Designing a minibinder against an N-acetylglutamate synthase

The surface this binder covers is a stretch of helices, partly greasy and partly charged, beside the exposed edge of the target's first strand. The target is a GNAT-family N-acetylglutamate synthase from Thermoactinomycetaceae, and the binder is a 71-residue minibinder that meets it mainly with strands.

Target sequence: MFTVRRAIPEDREAILQLLQQAGVSEKGVDRHLGNFLLVEEPLEGRKVGTAGLEIHGDRGLLRSFIMERNAWNAKTGMELIAVVLSFVQRLELKEIYLLTGVSPKIFECFGFQPVKWEELPGEIRDSVDDRVKESAAVPMVYRRIGREIT

Starting binder: NEKDWGFKVVPEPDGNTYTIYPKFGKNKYKFKFVKTFDEETNELITTITRSEYDKDDNLIDSRVIILREPQ

Predicted starting complex, target first:
Amino acid sequence: MFTVRRAIPEDREAILQLLQQAGVSEKGVDRHLGNFLLVEEPLEGRKVGTAGLEIHGDRGLLRSFIMERNAWNAKTGMELIAVVLSFVQRLELKEIYLLTGVSPKIFECFGFQPVKWEELPGEIRDSVDDRVKESAAVPMVYRRIGREIT
Amino acid sequence: NEKDWGFKVVPEPDGNTYTIYPKFGKNKYKFKFVKTFDEETNELITTITRSEYDKDDNLIDSRVIILREPQ
């Protein structure tokens, strides 16, 4: 059983360590630290994963979905996505963006749709590391307008 | 085709359970979301239960993930 909670300032180094080990950009982490989540294992409370949210007005950018390698599989990936979506649902953001290097289909099941890079709001696009912009990552959006959520 | 994950998600009538059918394999997964409030810690608790069933509807695995959010 994993426990997931919001990051506090003391978690900064653990989050950066996870990002570094996964080769993920640290850009913007300090600015958005309080909206990162930490995944903790139950027995020792060891920090085994993280996921981040950047808030840009009434828009969000989901980023840095990471589990340590020995905990990562298709099942734990689905679990992390489910947790993150439950967390962001309560924030009532107008639009939620993400960039995925994996198949978009998993996020389409949760109501995300692919969009082109040029369709990203400037604030979101500017927060993304240039290396991600040069990758095969697919931008996706969830829009709350016209949808009812629990 | 590495871009075709083939998941099908079916919302259940209770409004808080989702059945997921992977494109490959015979097992299915159910995700159940239950929100409760912990008055002692002033936290919203989201309990997420993932259940895995074989082709004969036998429960073969279950995991719980707890999301804690201070209010």

All structures and binding effects here are computed predictions, not bench measurements. Each candidate makes one substitution in the running best, initially the starting binder, and is compared with it.

Problem: Quick sanity check on p.Lys3Asp: predicted gain, loss, or wash?

Solution: A wash. The binder's Lys3 sits in a loop and only grazes target Ser103, while aspartate makes no lasting contact. Charge probably matters little this far out.

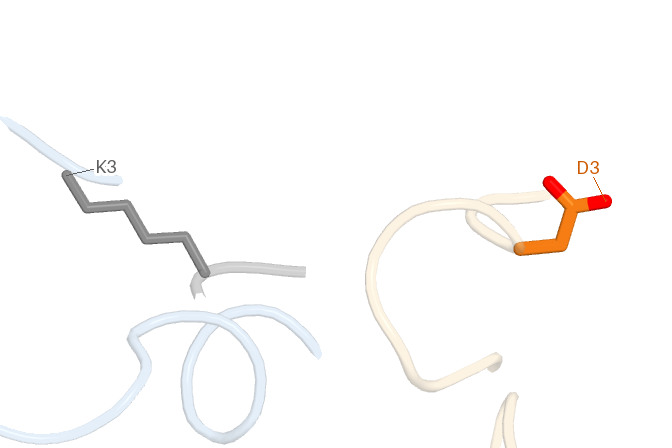
p.Lys3Asp with the old binder overlaid on the new pose, old side chain gray and new orange; target residues, blue in close-ups, are too distant to appear. The close-ups each come from a single predicted structure, whose polar contacts are dashed; the text follows the consensus of the predictions, so the two can differ.

Problem: Does p.Lys35Glu make the modelled binder stick better?

Solution: No, predicted binding gets worse. Lys35, on the binder's third strand, hydrogen-bonds to target Ser86. Glutamate trades that for a salt bridge with target Arg90, and binder Arg63 gains contact with target Glu79. These attractive additions apparently do not repay the loss of the lysine.

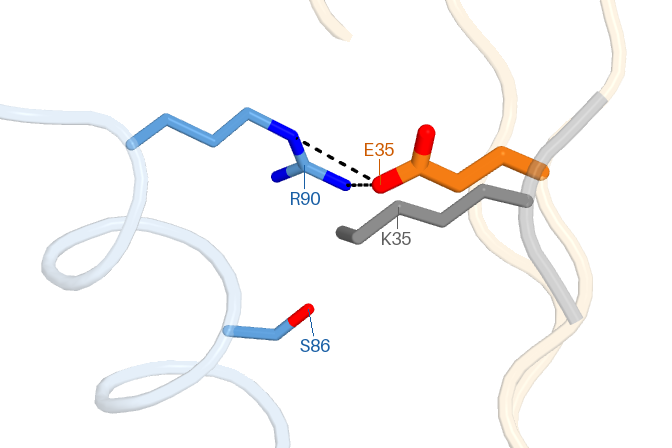
p.Lys35Glu with target Ser86 and Arg90.

Problem: Does p.Leu67Trp improve predicted binding, or is it a liability?

Solution: It's a liability. Leu67, on the binder's fifth strand, nestles among target Val4, Val83, Ser86 and Phe87. Tryptophan reaches further, to target Arg5, Arg6 and Leu37, but leaves Ser86. Although binder Val64 gains a backbone hydrogen bond, Lys35 loses its bond and Glu69 comes off target Phe87. The double ring may be bulky enough to unsettle its neighbours.

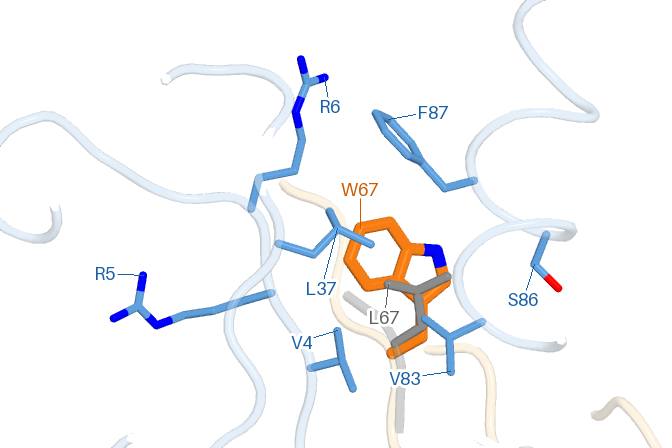
p.Leu67Trp with target Val4, Arg5, Arg6, Leu37, Val83, Ser86 and Phe87.

Problem: Is p.Leu44Glu a computed gain, loss, or wash?

Solution: A large loss. Leu44, on the binder's fourth strand, rests against target Arg90. Glutamate might seem a natural partner, but the model can no longer place the binder reliably. Arginine has a hydrocarbon stem as well as a charged tip, and a greasy neighbour may be what it needs here.

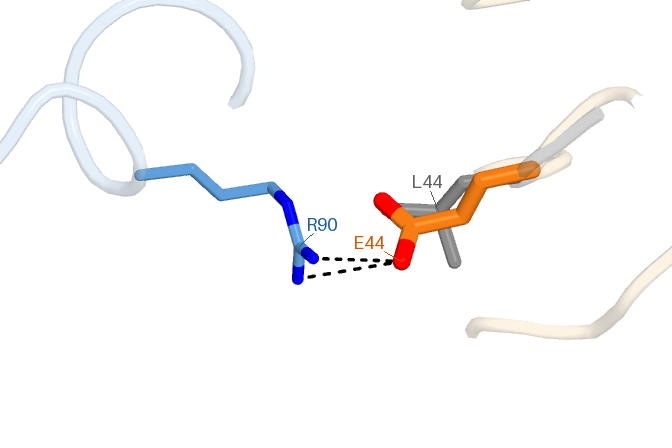
p.Leu44Glu with target Arg90.

Problem: Is the binder expected to hold on better with p.Leu67Ala?

Solution: No, predicted binding is far worse, and the pose becomes uncertain. A lone methyl group probably cannot fill the space that leucine occupies between target Val4, Val83, Ser86 and Phe87.

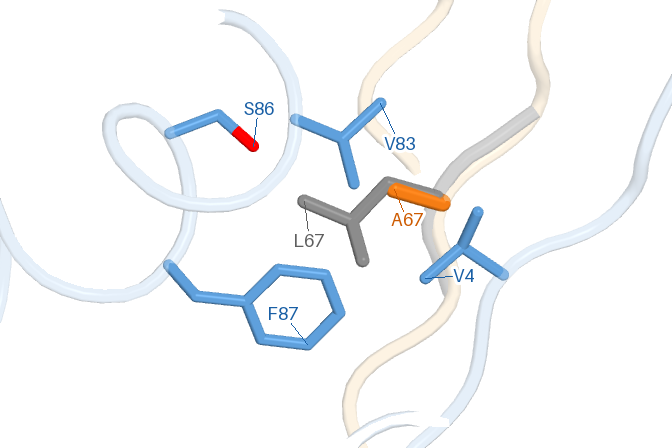
p.Leu67Ala with target Val4, Val83, Ser86 and Phe87.

Problem: Is p.Phe33Trp a predicted improvement or a liability?

Solution: A liability. Phe33, on the binder's third strand, lies against little Ala82 on the target helix. A larger ring may not fit so close to the helix, though without a trustworthy pose for tryptophan that remains a guess.

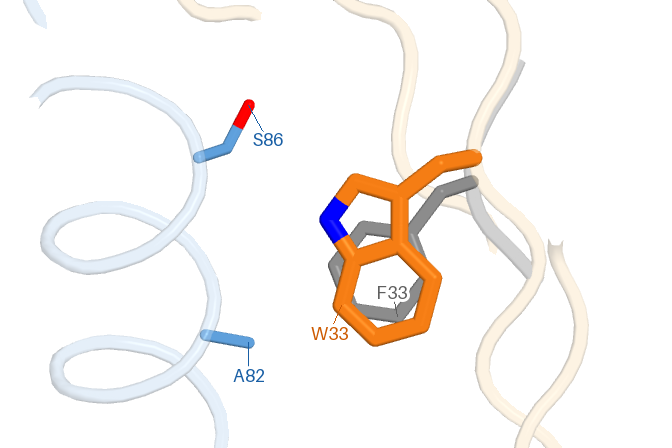
p.Phe33Trp with target Ala82 and Ser86.

Problem: Quick check on p.Lys35Met: gain, loss, or wash in the model?

Solution: A loss. Methionine keeps much of lysine's length but lacks its charged amine. The hydrogen bond to target Ser86 gives way to a glancing touch on Arg90, and binder Arg63 again meets target Glu79. Length alone seems insufficient.

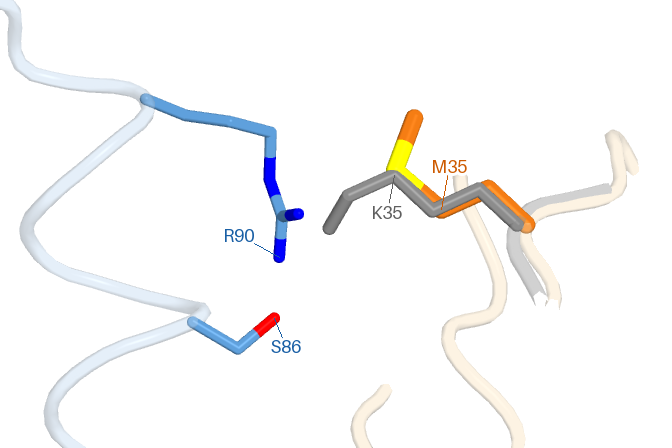
p.Lys35Met with target Ser86 and Arg90.

Problem: Does p.Leu44Ile tighten the predicted grip?

Solution: No, it stays roughly where it was. Isoleucine leans on target Arg90 just as leucine does. Together with the glutamate result, this suggests that hydrophobic character matters more than exact branching.

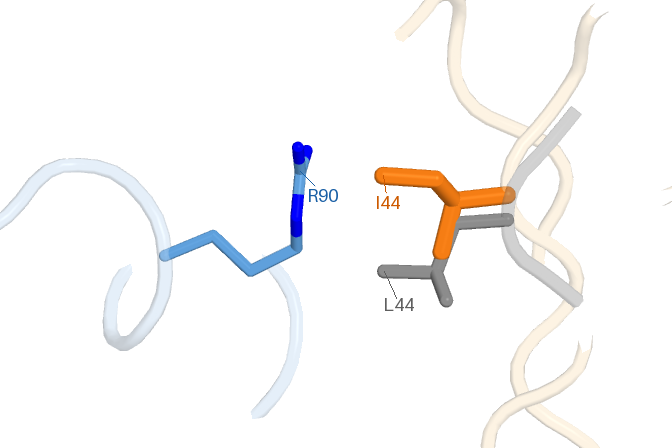
p.Leu44Ile with target Arg90.

Problem: Does p.Lys35Trp help predicted binding, or is it a liability?

Solution: It's a liability. A rigid aromatic replaces the flexible lysine that reaches target Ser86. No dependable pose emerges, so the contacts cannot say what goes amiss.

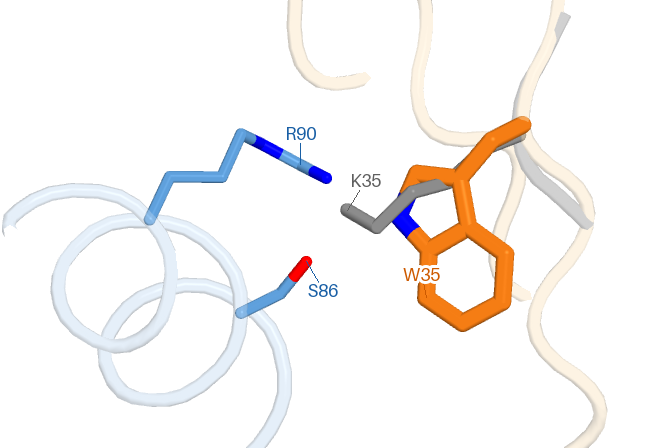
p.Lys35Trp with target Ser86 and Arg90.

Problem: What is the prediction for p.Lys35Ser: gain, loss, or wash?

Solution: A loss. Serine can hydrogen-bond but is probably too short to reach target Ser86, and it merely brushes Arg90. New contacts elsewhere, including a hydrogen bond from binder Thr46 to target Arg90, do not compensate. Every replacement so far loses lysine's positive charge, and every one fares worse.

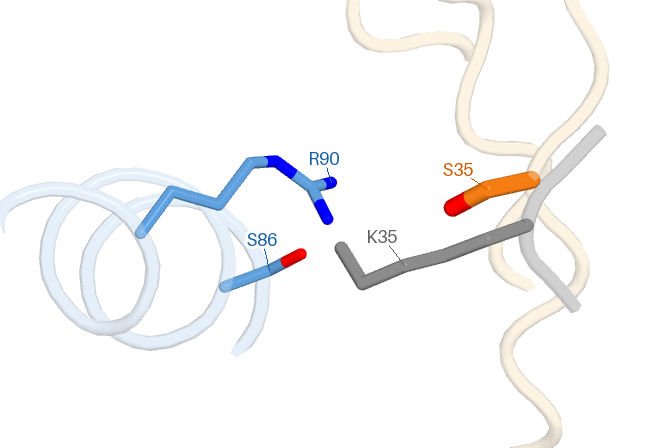
p.Lys35Ser with target Ser86 and Arg90.

Problem: Does p.Pro22Ala make the modelled binder stick better?

Solution: Yes, predicted binding improves greatly. Pro22, on the binder's second strand, has no stable target contact, and alanine only skims target Cys109, too little to explain the gain. The whole pose shifts, however. Binder Phe7 now meets target Phe110 and Gly111, and binder Tyr18 hydrogen-bonds to target Gln89. Meanwhile binder Val9 leaves target Cys109, and binder Tyr29 leaves target Lys75.

Proline lacks a backbone NH and fits poorly in most strands, so removing it plausibly lets the sheet settle differently against the target. This candidate becomes the running best.

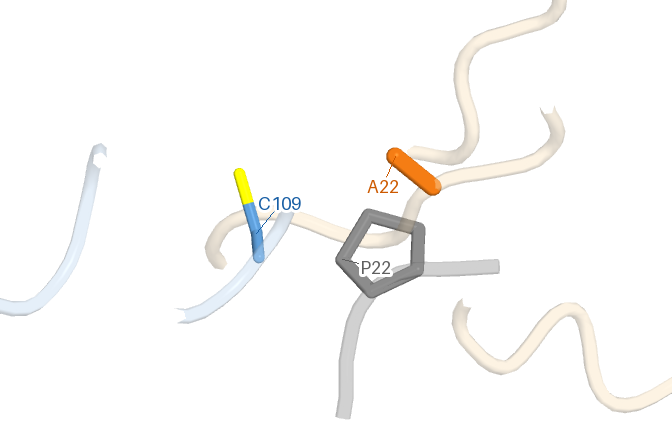
p.Pro22Ala with target Cys109, the old binder overlaid on the new pose.

Problem: Is p.Lys35Arg expected to help, or is it a liability?

Solution: Neither; it's neutral. In the shifted pose, binder Lys35 sits near the like charge of target Arg90. Arginine packs against that residue, while binder Tyr18 loses its hold on target Gln89, and the changes may cancel. A long, positive side chain seems acceptable, although the earlier replacements were judged in a different pose.

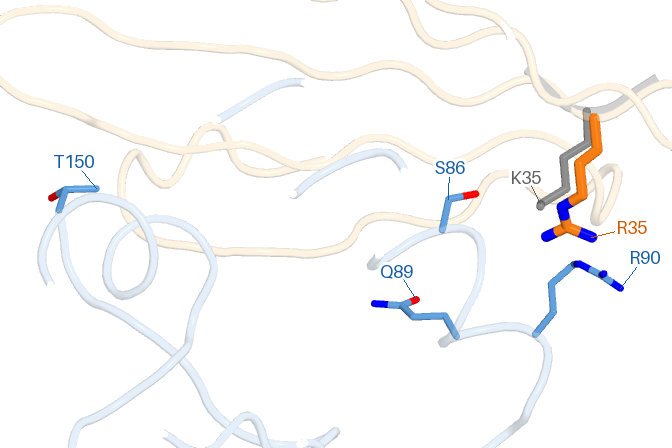
p.Lys35Arg with target Ser86, Gln89, Arg90 and Thr150.

Problem: Quick check on p.Phe7Leu: computed gain, loss, or wash?

Solution: A wash. The binder's loop residue Phe7 touches target Phe110, Gly111 and Tyr142, while leucine keeps only Phe110. The ring's extra reach appears to add little.

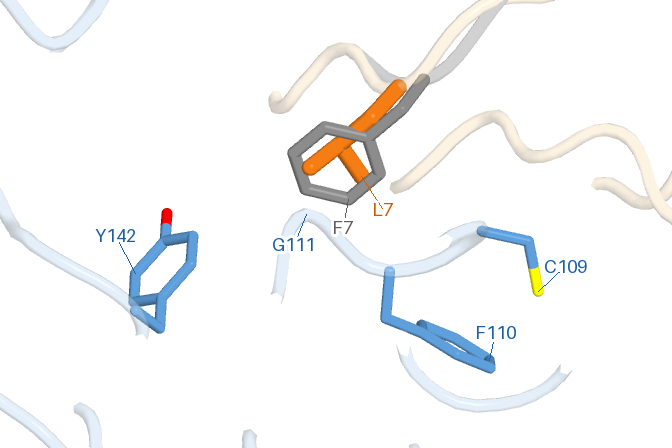
p.Phe7Leu with target Cys109, Phe110, Gly111 and Tyr142.

Problem: Does p.Leu67Tyr strengthen the predicted hold on the target?

Solution: Yes, it improves predicted binding. Tyrosine keeps all of leucine's target partners, Val4, Val83, Ser86 and Phe87, and adds Arg5 and Leu37. Nearby, binder Ile48 gains target Ala82, binder Ile65 leaves target Val83, and binder Glu69 moves its packing from target Phe87 to Arg90. Binder Lys35 also no longer sits close to that arginine.

A single ring may fill the hollow that alanine would leave empty, without tryptophan's bulk, though both of those were tried before the pose shifted. This candidate is the new running best, carrying p.Pro22Ala with it.

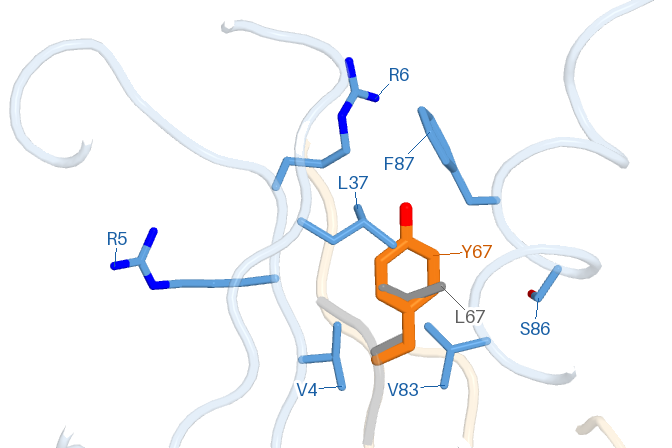
p.Leu67Tyr with target Val4, Arg5, Arg6, Leu37, Val83, Ser86 and Phe87.

Problem: Does p.Phe7Lys improve computed binding, or is it a liability?

Solution: Neither. Binder Phe7 now touches target Cys109, Phe110, Gly111 and Tyr142, and lysine retains just Gly111. As with leucine, contacts vanish at little predicted cost, suggesting that this loop position bears little load.

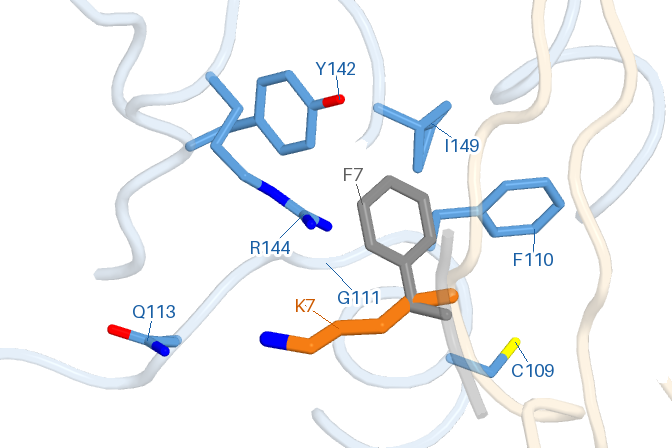
p.Phe7Lys with target residues including Cys109, Phe110, Gly111 and Tyr142.

Problem: Is p.Ile20Glu a predicted gain, loss, or wash?

Solution: A loss. Ile20, on the binder's second strand, presses against target Phe110, whereas glutamate finds no steady partner. Binder Phe7 trades target Gly111 and Tyr142 for Leu85, and binder Phe24 loses target Met78. A charge probably suits this greasy patch poorly.

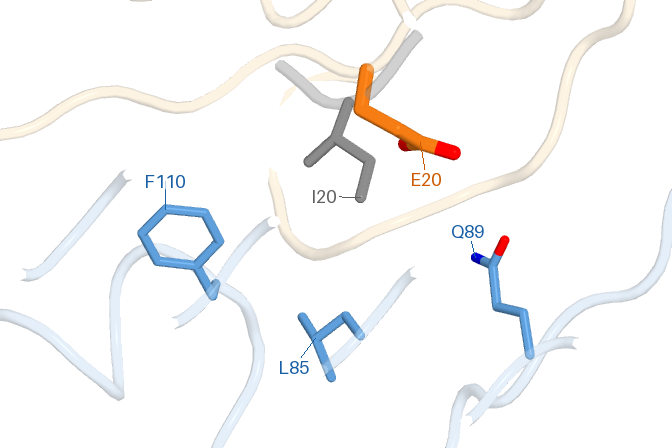
p.Ile20Glu with target Leu85, Gln89 and Phe110.

The overall best carries p.Pro22Ala and p.Leu67Tyr. It is predicted to bind far better than the starting binder, with a confidently modelled interface.

Final binder: NEKDWGFKVVPEPDGNTYTIYAKFGKNKYKFKFVKTFDEETNELITTITRSEYDKDDNLIDSRVIIYREPQ

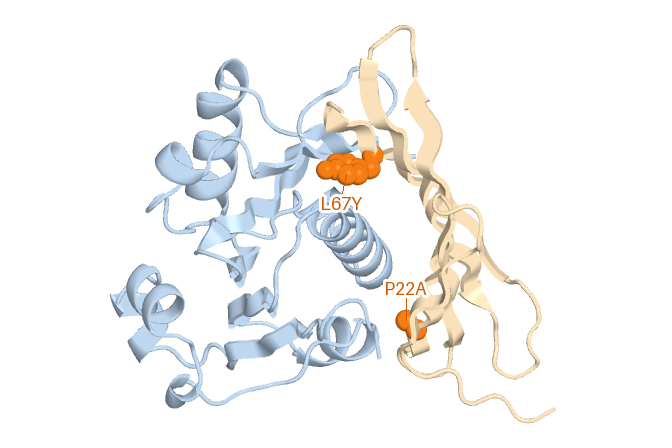
The final complex, with the target pale blue, the binder pale orange and the substituted side chains as orange spheres.

So what does this target want? The predictions favor a binder sheet with hydrophobic side chains against the helices: tyrosine at 67 in the hollow by target Val4, Val83 and Phe87, phenylalanine at 33 over target Ala82, leucine or isoleucine at 44 against target Arg90, and isoleucine at 20 on target Phe110. They favor alanine over proline at binder position 22, and a long, positive residue at 35. Binder positions 3 and 7 tolerate the changes tried.

Other features of the modelled interface go untested. Binder Phe24 and Phe31 cover target Met78, and binder Ile66 and Arg68 pair their backbone with the target's edge at Phe2 and Val4. Salt bridges join binder Glu52 and Asp61 to target Lys75, binder Arg50 and Arg63 to target Glu79, and binder Glu69 to target Arg90.

The predictions disfavor glutamate at binder positions 20 and 44, tryptophan at 33 and 67, alanine at 67, and acidic or uncharged replacements at 35, even one that offers a new salt bridge.